A helical tyrosine, flanked by leucine and methionine, was the most distinctive residue of the site studied on the anti-sigma B factor antagonist from Gammaproteobacteria. The binder was a nanobody, numbered here sequentially along its chain. Every gain, loss and tie described below was a computational estimate, as was every structure, and none was measured.

Target sequence: MNEINNDREVMSFEGDMTIYTAESIKQDLFSEISKKKHIDVDLSDVSEFDTAGFQALIFGKKYASDSGIELRICGASEAVSEVFQLYGMSDVLESHHES

Starting nanobody: QVQLQESGGGLVQPGGSLRLSCAASGRTISGHLMSWFRQAPGKEREFVAVALAGGGLAFYADSVQGRFTVSRDDAKNTVYLQMNSLKPEDTAVYYCAIDDLLSGGKSPDYWGQGTQVTVSA

Predicted structure:
């Protein structure tokens, strides 16, 4: 694992984040969270995204928060953005401003 | 065919509470993301709450966070919205919705007919 930012790890996903891949995505996210590093997730190359993919990300973000880990989405394709907008969670994709 | 039927709306004073129910038929809600939306007169329909499949996870629009609670009873094929500390700006028709993964998840595929909630000033 390479450190790209001081306390943060970057995970990139591409292709499908759907019912067919959601369990694998969840396992990858949980594995990274267990390392106790903050995570930036780049979804700019995700071409297919459904509500199973959405739920995997949201569960991962919630689990990270409960573990004291910040999981931010630092890039999102249009496929990803459309689903987040539908469920009123576009904020999750937008600003990363520190308080 | 999937049918969603909301109930529990009505007229309530500011600060009051209501509990909405949404009974589904024609399909189990188990495994599906269930959501509530609302539409005030002259406004676009807006997201209120979502209950994720697998139990326990729910998310809310900022305007209702801390006041509304969504829950689901998959055995009864029903989702609920408990609305506390109601405000006049919560006045709207409330809709229950279920996604259909076969449609690619672009919007909820099935909607109830809605139940009116009116919070008098």
């Amino acid at each position: 694992m390479n450190e790209i930012n001081n306390d943060r790890e970057v995970m990139s996903f591409e292709g499908d984040m759907t019912i067919y891949t959601a369990e694998s995505i969840k396992q990858d996210l949980f594995s990274e969270i267990s390392k106790k590093k903050h995570i930036d997730v780049d979804l700019s190359d995700v071409s297919e995204f459904d509500t199973a993919g959405f739920q995997a990300l949201i569960f991962g973000k919630k689990y990270a928060s409960d573990s004291g880990i910040e999981l931010r989405i630092c890039g999102a394709s249009e496929a990803v953005s459309e689903v987040f907008q539908l469920y009123g969670m576009s904020d999750v994709l937008e600003s990363h401003h520190e308080s | 065919q999937v049918q969603l039927q909301e109930s529990g709306g009505g007229l309530v004073q500011p600060g009051g509470s209501l509990r909405l129910s949404c009974a589904a038929s024609g399909r189990t809600i188990s495994g599906h993301l269930m959501s509530w939306f609302r539409q005030a007169p002259g406004k676009e329909r807006e997201f209120v709450a979502v209950a994720l499949a697998g139990g326990g996870l729910a998310f809310y629009a900022d305007s209702v966070q801390g006041r509304f609670t969504v829950s689901r009873d998959d055995a009864k094929n029903t989702v609920y919205l408990q609305m506390n500390s109601l405000k006049p700006e919560d006045t709207a028709v409330y809709y229950c919705a279920i996604d259909d993964l076969l449609s690619g998840g672009k919007s909820p595929d099935y909607w109830g007919q809605g139940t009116q909630v009116t919070v008098s000033a």

That tyrosine, Y87, initially lay against the binder's L33, F47 and V50. CDR2 covered the target helix bearing Q55, I58 and F59, while D99 in CDR3 hydrogen-bonded to target T51. Each mutant was built on the best design so far, termed the incumbent, and compared with it.

In S35H+A53V, the binder lost a CDR1 serine that grazed target Y87 and a CDR2 alanine whose backbone hydrogen-bonded to target Q55. Its predicted binding was judged far worse than that of the starting design. No reliable complex emerged, so crowding by either larger side chain remained a conjecture.

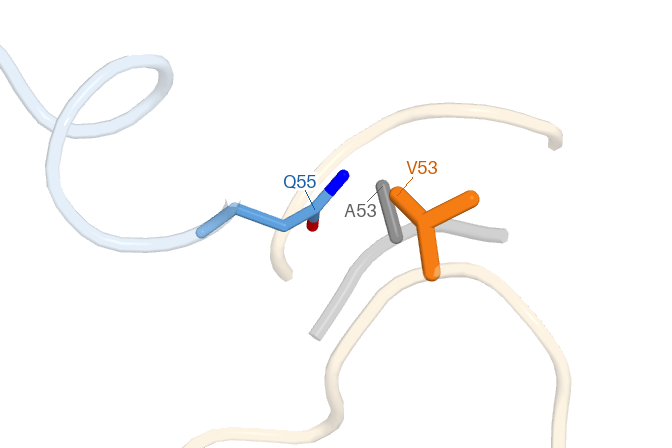
A53V near target Q55, with the old side chain in gray, the new in orange and target residues in blue. Here and below, any dashes link polar atoms that lie close in one sampled model; the text goes by what most predictions agree on, which may be fewer bonds.

L101P+L102G replaced adjacent CDR3 leucines, the first brushing target I19, D50, T51 and A52, the second making no lasting contact. The complex was predicted to be far more stable, and this mutant became the incumbent. P101 packed against I19, and the G102 backbone hydrogen-bonded to D50. A rigid proline beside a pliable glycine may have let the loop turn closely against the target.

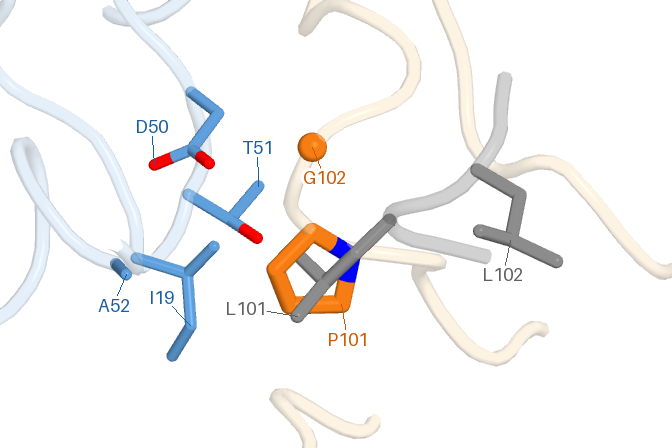
L101P+L102G with target I19, D50, T51 and A52.

L33T+G105I altered a CDR1 leucine resting on target T51, F54, Q55 and Y87, and a CDR3 glycine skimming target F49, V83 and L86. Relative to the incumbent, the pair made a much poorer predicted binder. T33 hydrogen-bonded to Q55 but lost the leucine's packing, while I105 only grazed T51. A polar bond was probably poor compensation for covering aromatic rings.

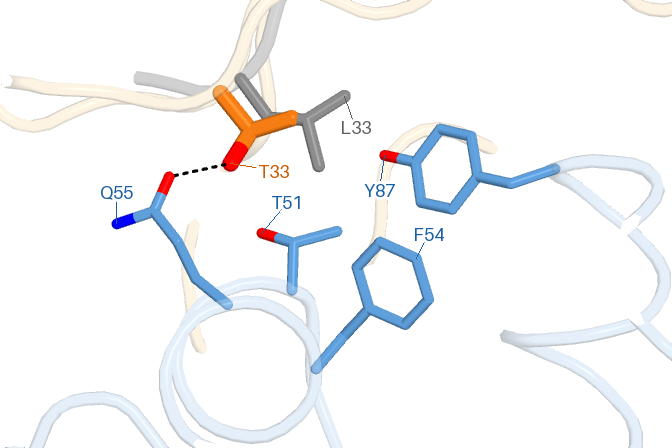
L33T with target T51, F54, Q55 and Y87.

L33V+S35N shortened the same leucine and replaced S35, which now packed against target Y87. Computed binding was judged far worse. The complex could not be modelled with confidence, leaving it unclear whether valine's shorter reach or asparagine's extra bulk mattered.

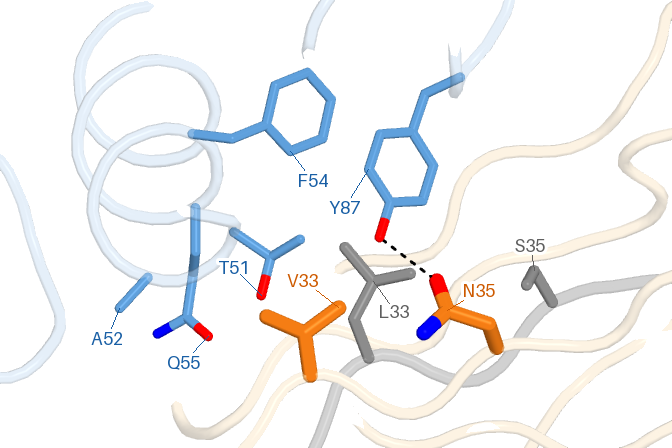
L33V+S35N with target T51, A52, F54, Q55 and Y87.

L33I+G102Y exchanged that leucine for its isomer and replaced the glycine bonded to target D50. The modelled complex was much less stable. I33 only brushed target T51, Q55 and Y87, suggesting that branching next to the backbone fitted poorly even at equal size. Y102 packed on target I19, but P101 no longer did, and a new backbone bond between G105 and T51 did not make up the difference.

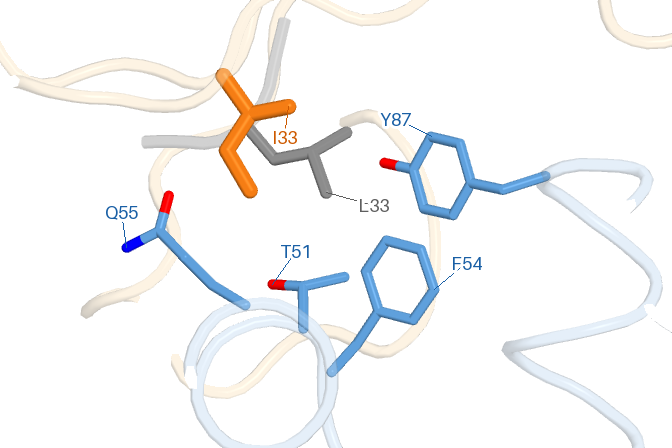
L33I with target T51, F54, Q55 and Y87.

L52E+P108Q replaced a CDR2 leucine lying on target Q55, I58 and F59, and a CDR3 proline lying on target L86. The result was expected to bind far more poorly. E52 formed a salt bridge with target K26 but left I58, and Q108 found no steady partner. Binder L33, F37 and F47 also lost packing on F54, L86 and G88, respectively. The added charge pair apparently could not offset this wider loosening.

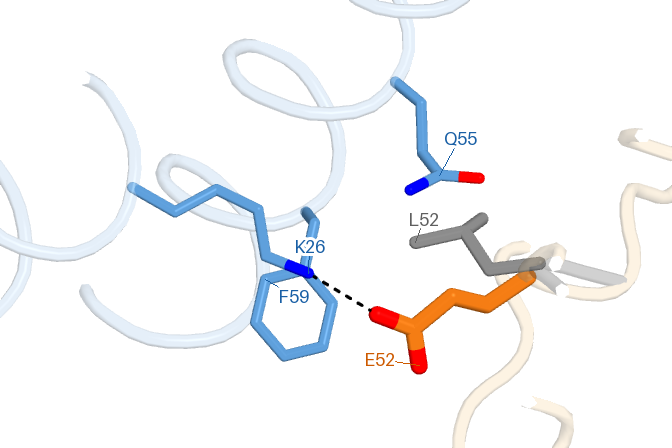
L52E with target K26, Q55 and F59, the old binder overlaid on the new pose.

K106T+P108N changed the same proline and a CDR3 lysine that lightly touched target E82 and L86. Predicted binding was judged better, and both replacements were carried forward. T106 merely grazed E82, and N108 had no persistent contact, so the contacts did not explain the gain.

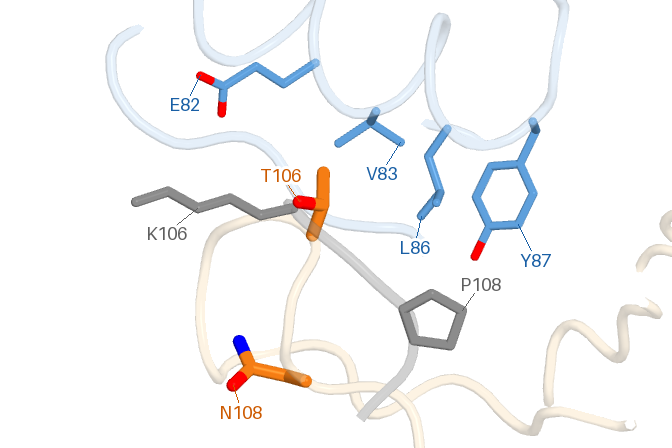
K106T+P108N with target E82, V83, L86 and Y87.

T106K+S107H restored the lysine in place of the threonine near target E82 and replaced a serine with no steady contact. The complex was predicted to be about equally stable, and the incumbent stood. K106 made a salt bridge with target E48 and a backbone bond with T51, while H107 packed on L86 and Y87. The cost of reshaping the loop may have cancelled these additions.

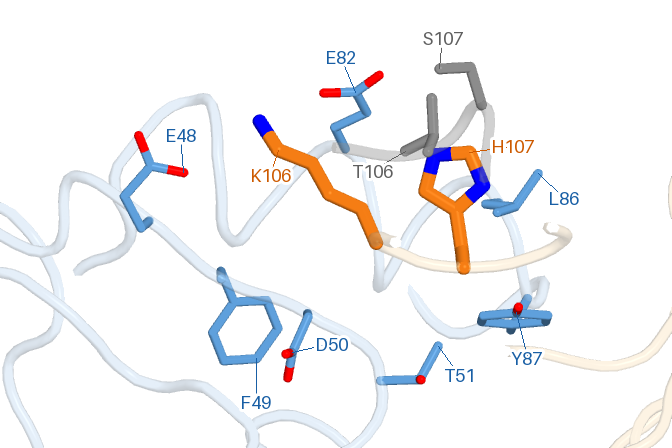
T106K+S107H with target E48, T51, E82, L86 and Y87, the old binder overlaid on the new pose.

S35D+D99W replaced the serine beside target Y87 and the aspartate that packed against and hydrogen-bonded to target T51. Together they made a far poorer predicted binder. The nanobody adopted a different pose, with D35 salt-bridged to target K62 and W99 against I58 and K62. A new charge near Y87, or a bulky ring beside T51, may have been incompatible with the original arrangement.

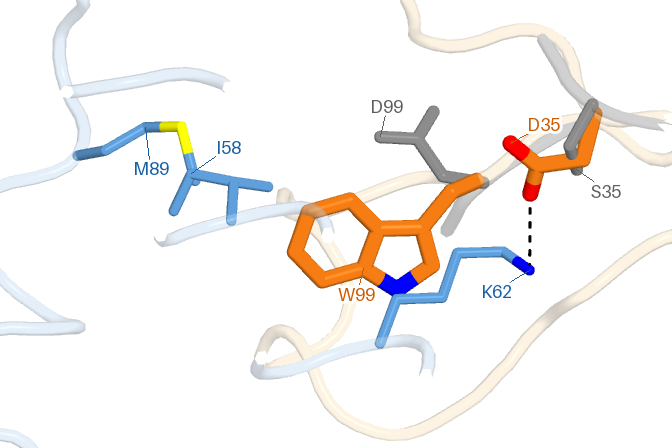
S35D+D99W with target I58, K62 and M89, the old binder overlaid on the new pose.

S107H+D109A changed two CDR3 residues, neither in steady contact with the target. Modelled binding was judged better, and this mutant became the incumbent. H107 packed on target V83 and L86, P101 gained target A52, and A109 stayed clear. In this design N108 also packed against and hydrogen-bonded to Y87. The histidine ring plausibly covered a hydrophobic patch, but its earlier pairing with T106K had only tied, so D109A or the retained threonine may also have mattered.

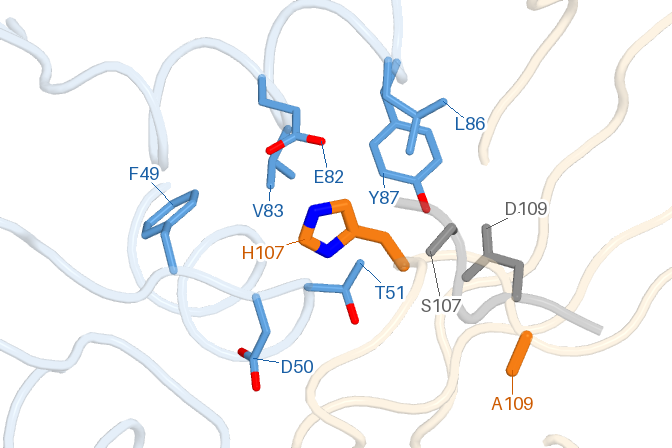
S107H+D109A with target E82, V83, L86 and Y87, the old binder overlaid on the new pose.

H32N+N108R replaced a CDR1 histidine that brushed target Q55 and the asparagine bonded to target Y87. The complex was computed to be far less stable. Neither new residue held a contact, and P101 lost target A52. Arginine was perhaps too long and too highly charged to sit beside the tyrosine.

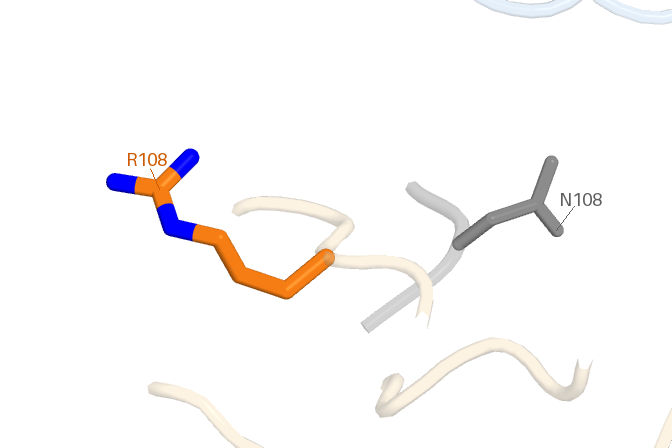
N108R, with the old binder overlaid on the new pose and no target residue near enough to be drawn.

G102I+N108I put isoleucines at the positions hydrogen-bonded to target D50 and Y87. This made the nanobody a poorer predicted binder. I102 only skimmed target I19 and Y20, while I108 packed on L86 instead of Y87. Both hydrogen bonds disappeared, and the added nonpolar surface seemed insufficient to repay them.

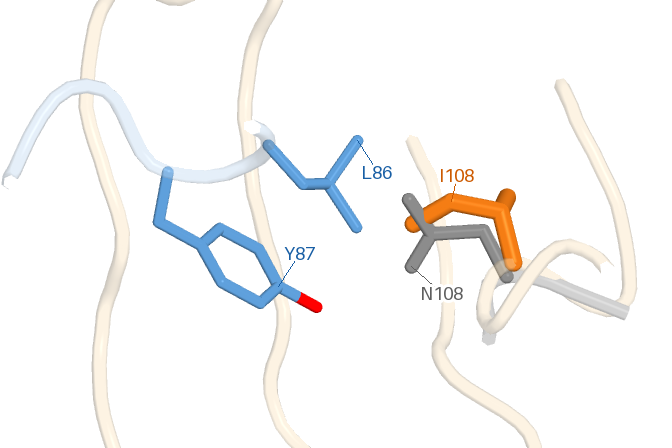
N108I with target L86 and Y87.

P101L+N108F reverted the proline lying on target I19, D50 and A52, and placed a ring at the position bonded to target Y87. Predicted binding was judged far worse. L101 packed on T51 and A52, but F108 made no steady contact. G102 lost its bond to D50 and H107 left target V83 and L86, suggesting that much of CDR3 had shifted.

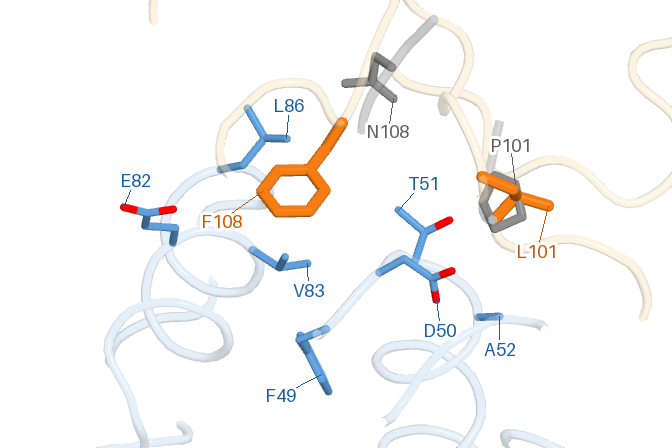
P101L+N108F with target D50, T51, A52, V83 and L86.

A53L+G102M enlarged two small residues whose backbones bonded to target Q55 and D50, respectively. The complex was predicted to be much less stable. No trustworthy pose was obtained, so a shortage of room at either position could only be suspected.

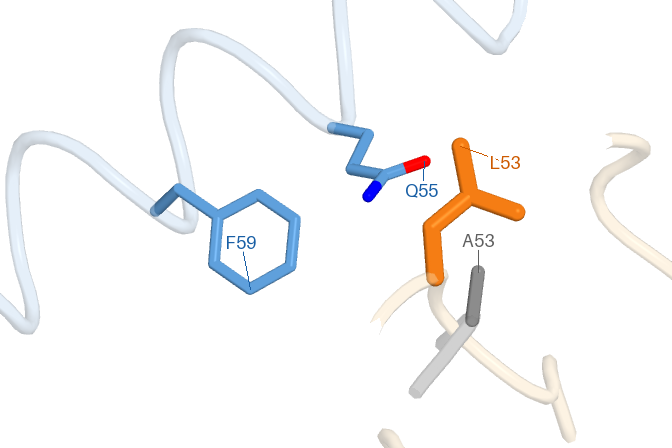
A53L with target Q55 and F59.

A53T+G102Y put other side chains on the same backbone partners of target Q55 and D50. The mutant was expected to be a poorer binder than the incumbent. T53 kept its bond, whereas Y102 traded D50 for packing on target I19 and Y20, and P101 lost A52. As with L33I+G102Y, the tyrosine appeared to gain contact at the proline's expense.

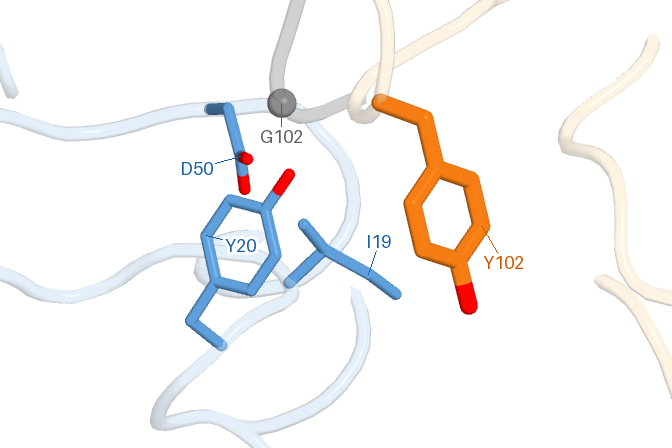
G102Y with target I19, Y20 and D50.

G102R+N108F again changed the residues bonded to target D50 and Y87. Its computed binding was judged worse. R102 packed on target I19 rather than pairing with the acidic D50, F108 lay on L86, and H107 lost V83. Larger side chains again seemed a poor exchange for well-placed hydrogen bonds.

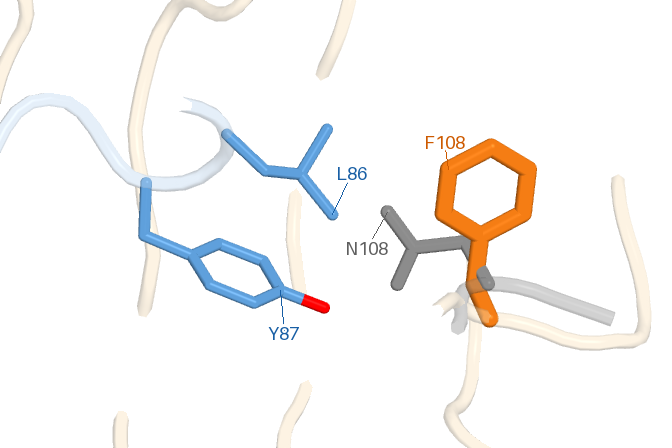
N108F with target L86 and Y87.

A53Y+P101F introduced aromatic rings at the alanine bonded to target Q55 and the proline against target I19, D50 and A52. The modelled complex was far less stable. Both new residues kept those contacts, but G102 lost its bond to D50, as it had in the P101L mutant. Proline may therefore have served chiefly to orient the neighboring backbone, although a cost from Y53 could not be excluded.

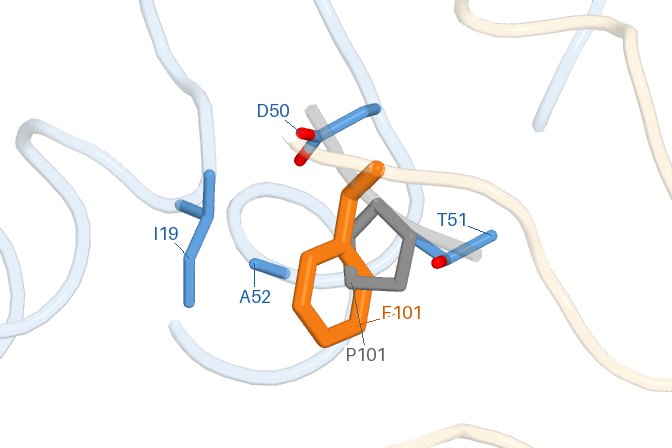
P101F with target I19, D50, T51 and A52.

The best design overall carried L101P+L102G+K106T+S107H+P108N+D109A, all in CDR3. It was predicted to bind far better than the starting nanobody, with a confidently modelled interface.

Best design: QVQLQESGGGLVQPGGSLRLSCAASGRTISGHLMSWFRQAPGKEREFVAVALAGGGLAFYADSVQGRFTVSRDDAKNTVYLQMNSLKPEDTAVYYCAIDDPGSGGTHNAYWGQGTQVTVSA

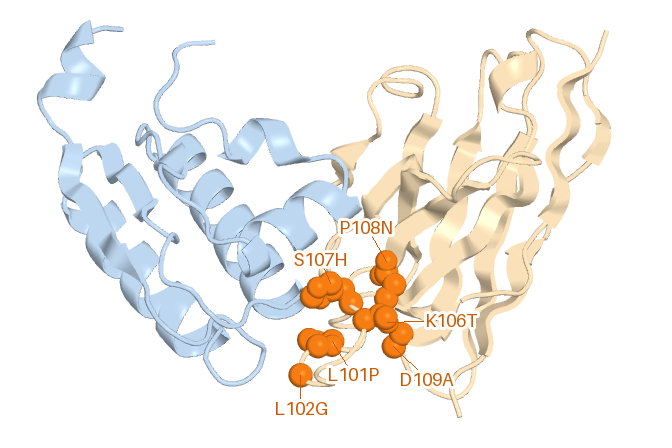
The whole final complex, with the target in pale blue, the binder in pale orange and side chains differing from the start as orange spheres.

Because replacements came in pairs, preferences at single positions remained inferences. The predictions favored a hydrophobic face on the target's helices, with leucine at binder position 33 against F54 and Y87, and leucine at 52 against Q55, I58 and F59. Binder F37, F47, V50, L57 and F59 completed that face but were never varied. Small residues were favored at 35, beside target Y87, and at 53, whose backbone bonded to Q55.

In CDR3, the predictions favored aspartate at 99 to bond with target T51, proline and glycine at 101 and 102 to fit the surface around I19 and D50, histidine at 107 over V83 and L86, and asparagine at 108 to bond with Y87. T106 and A109 accompanied predicted gains without a clear role in contact. They argued against β-branched residues at 33, added bulk at 35, 53 and 102, large or nonpolar substitutes for N108, and new salt bridges obtained at the expense of existing packing.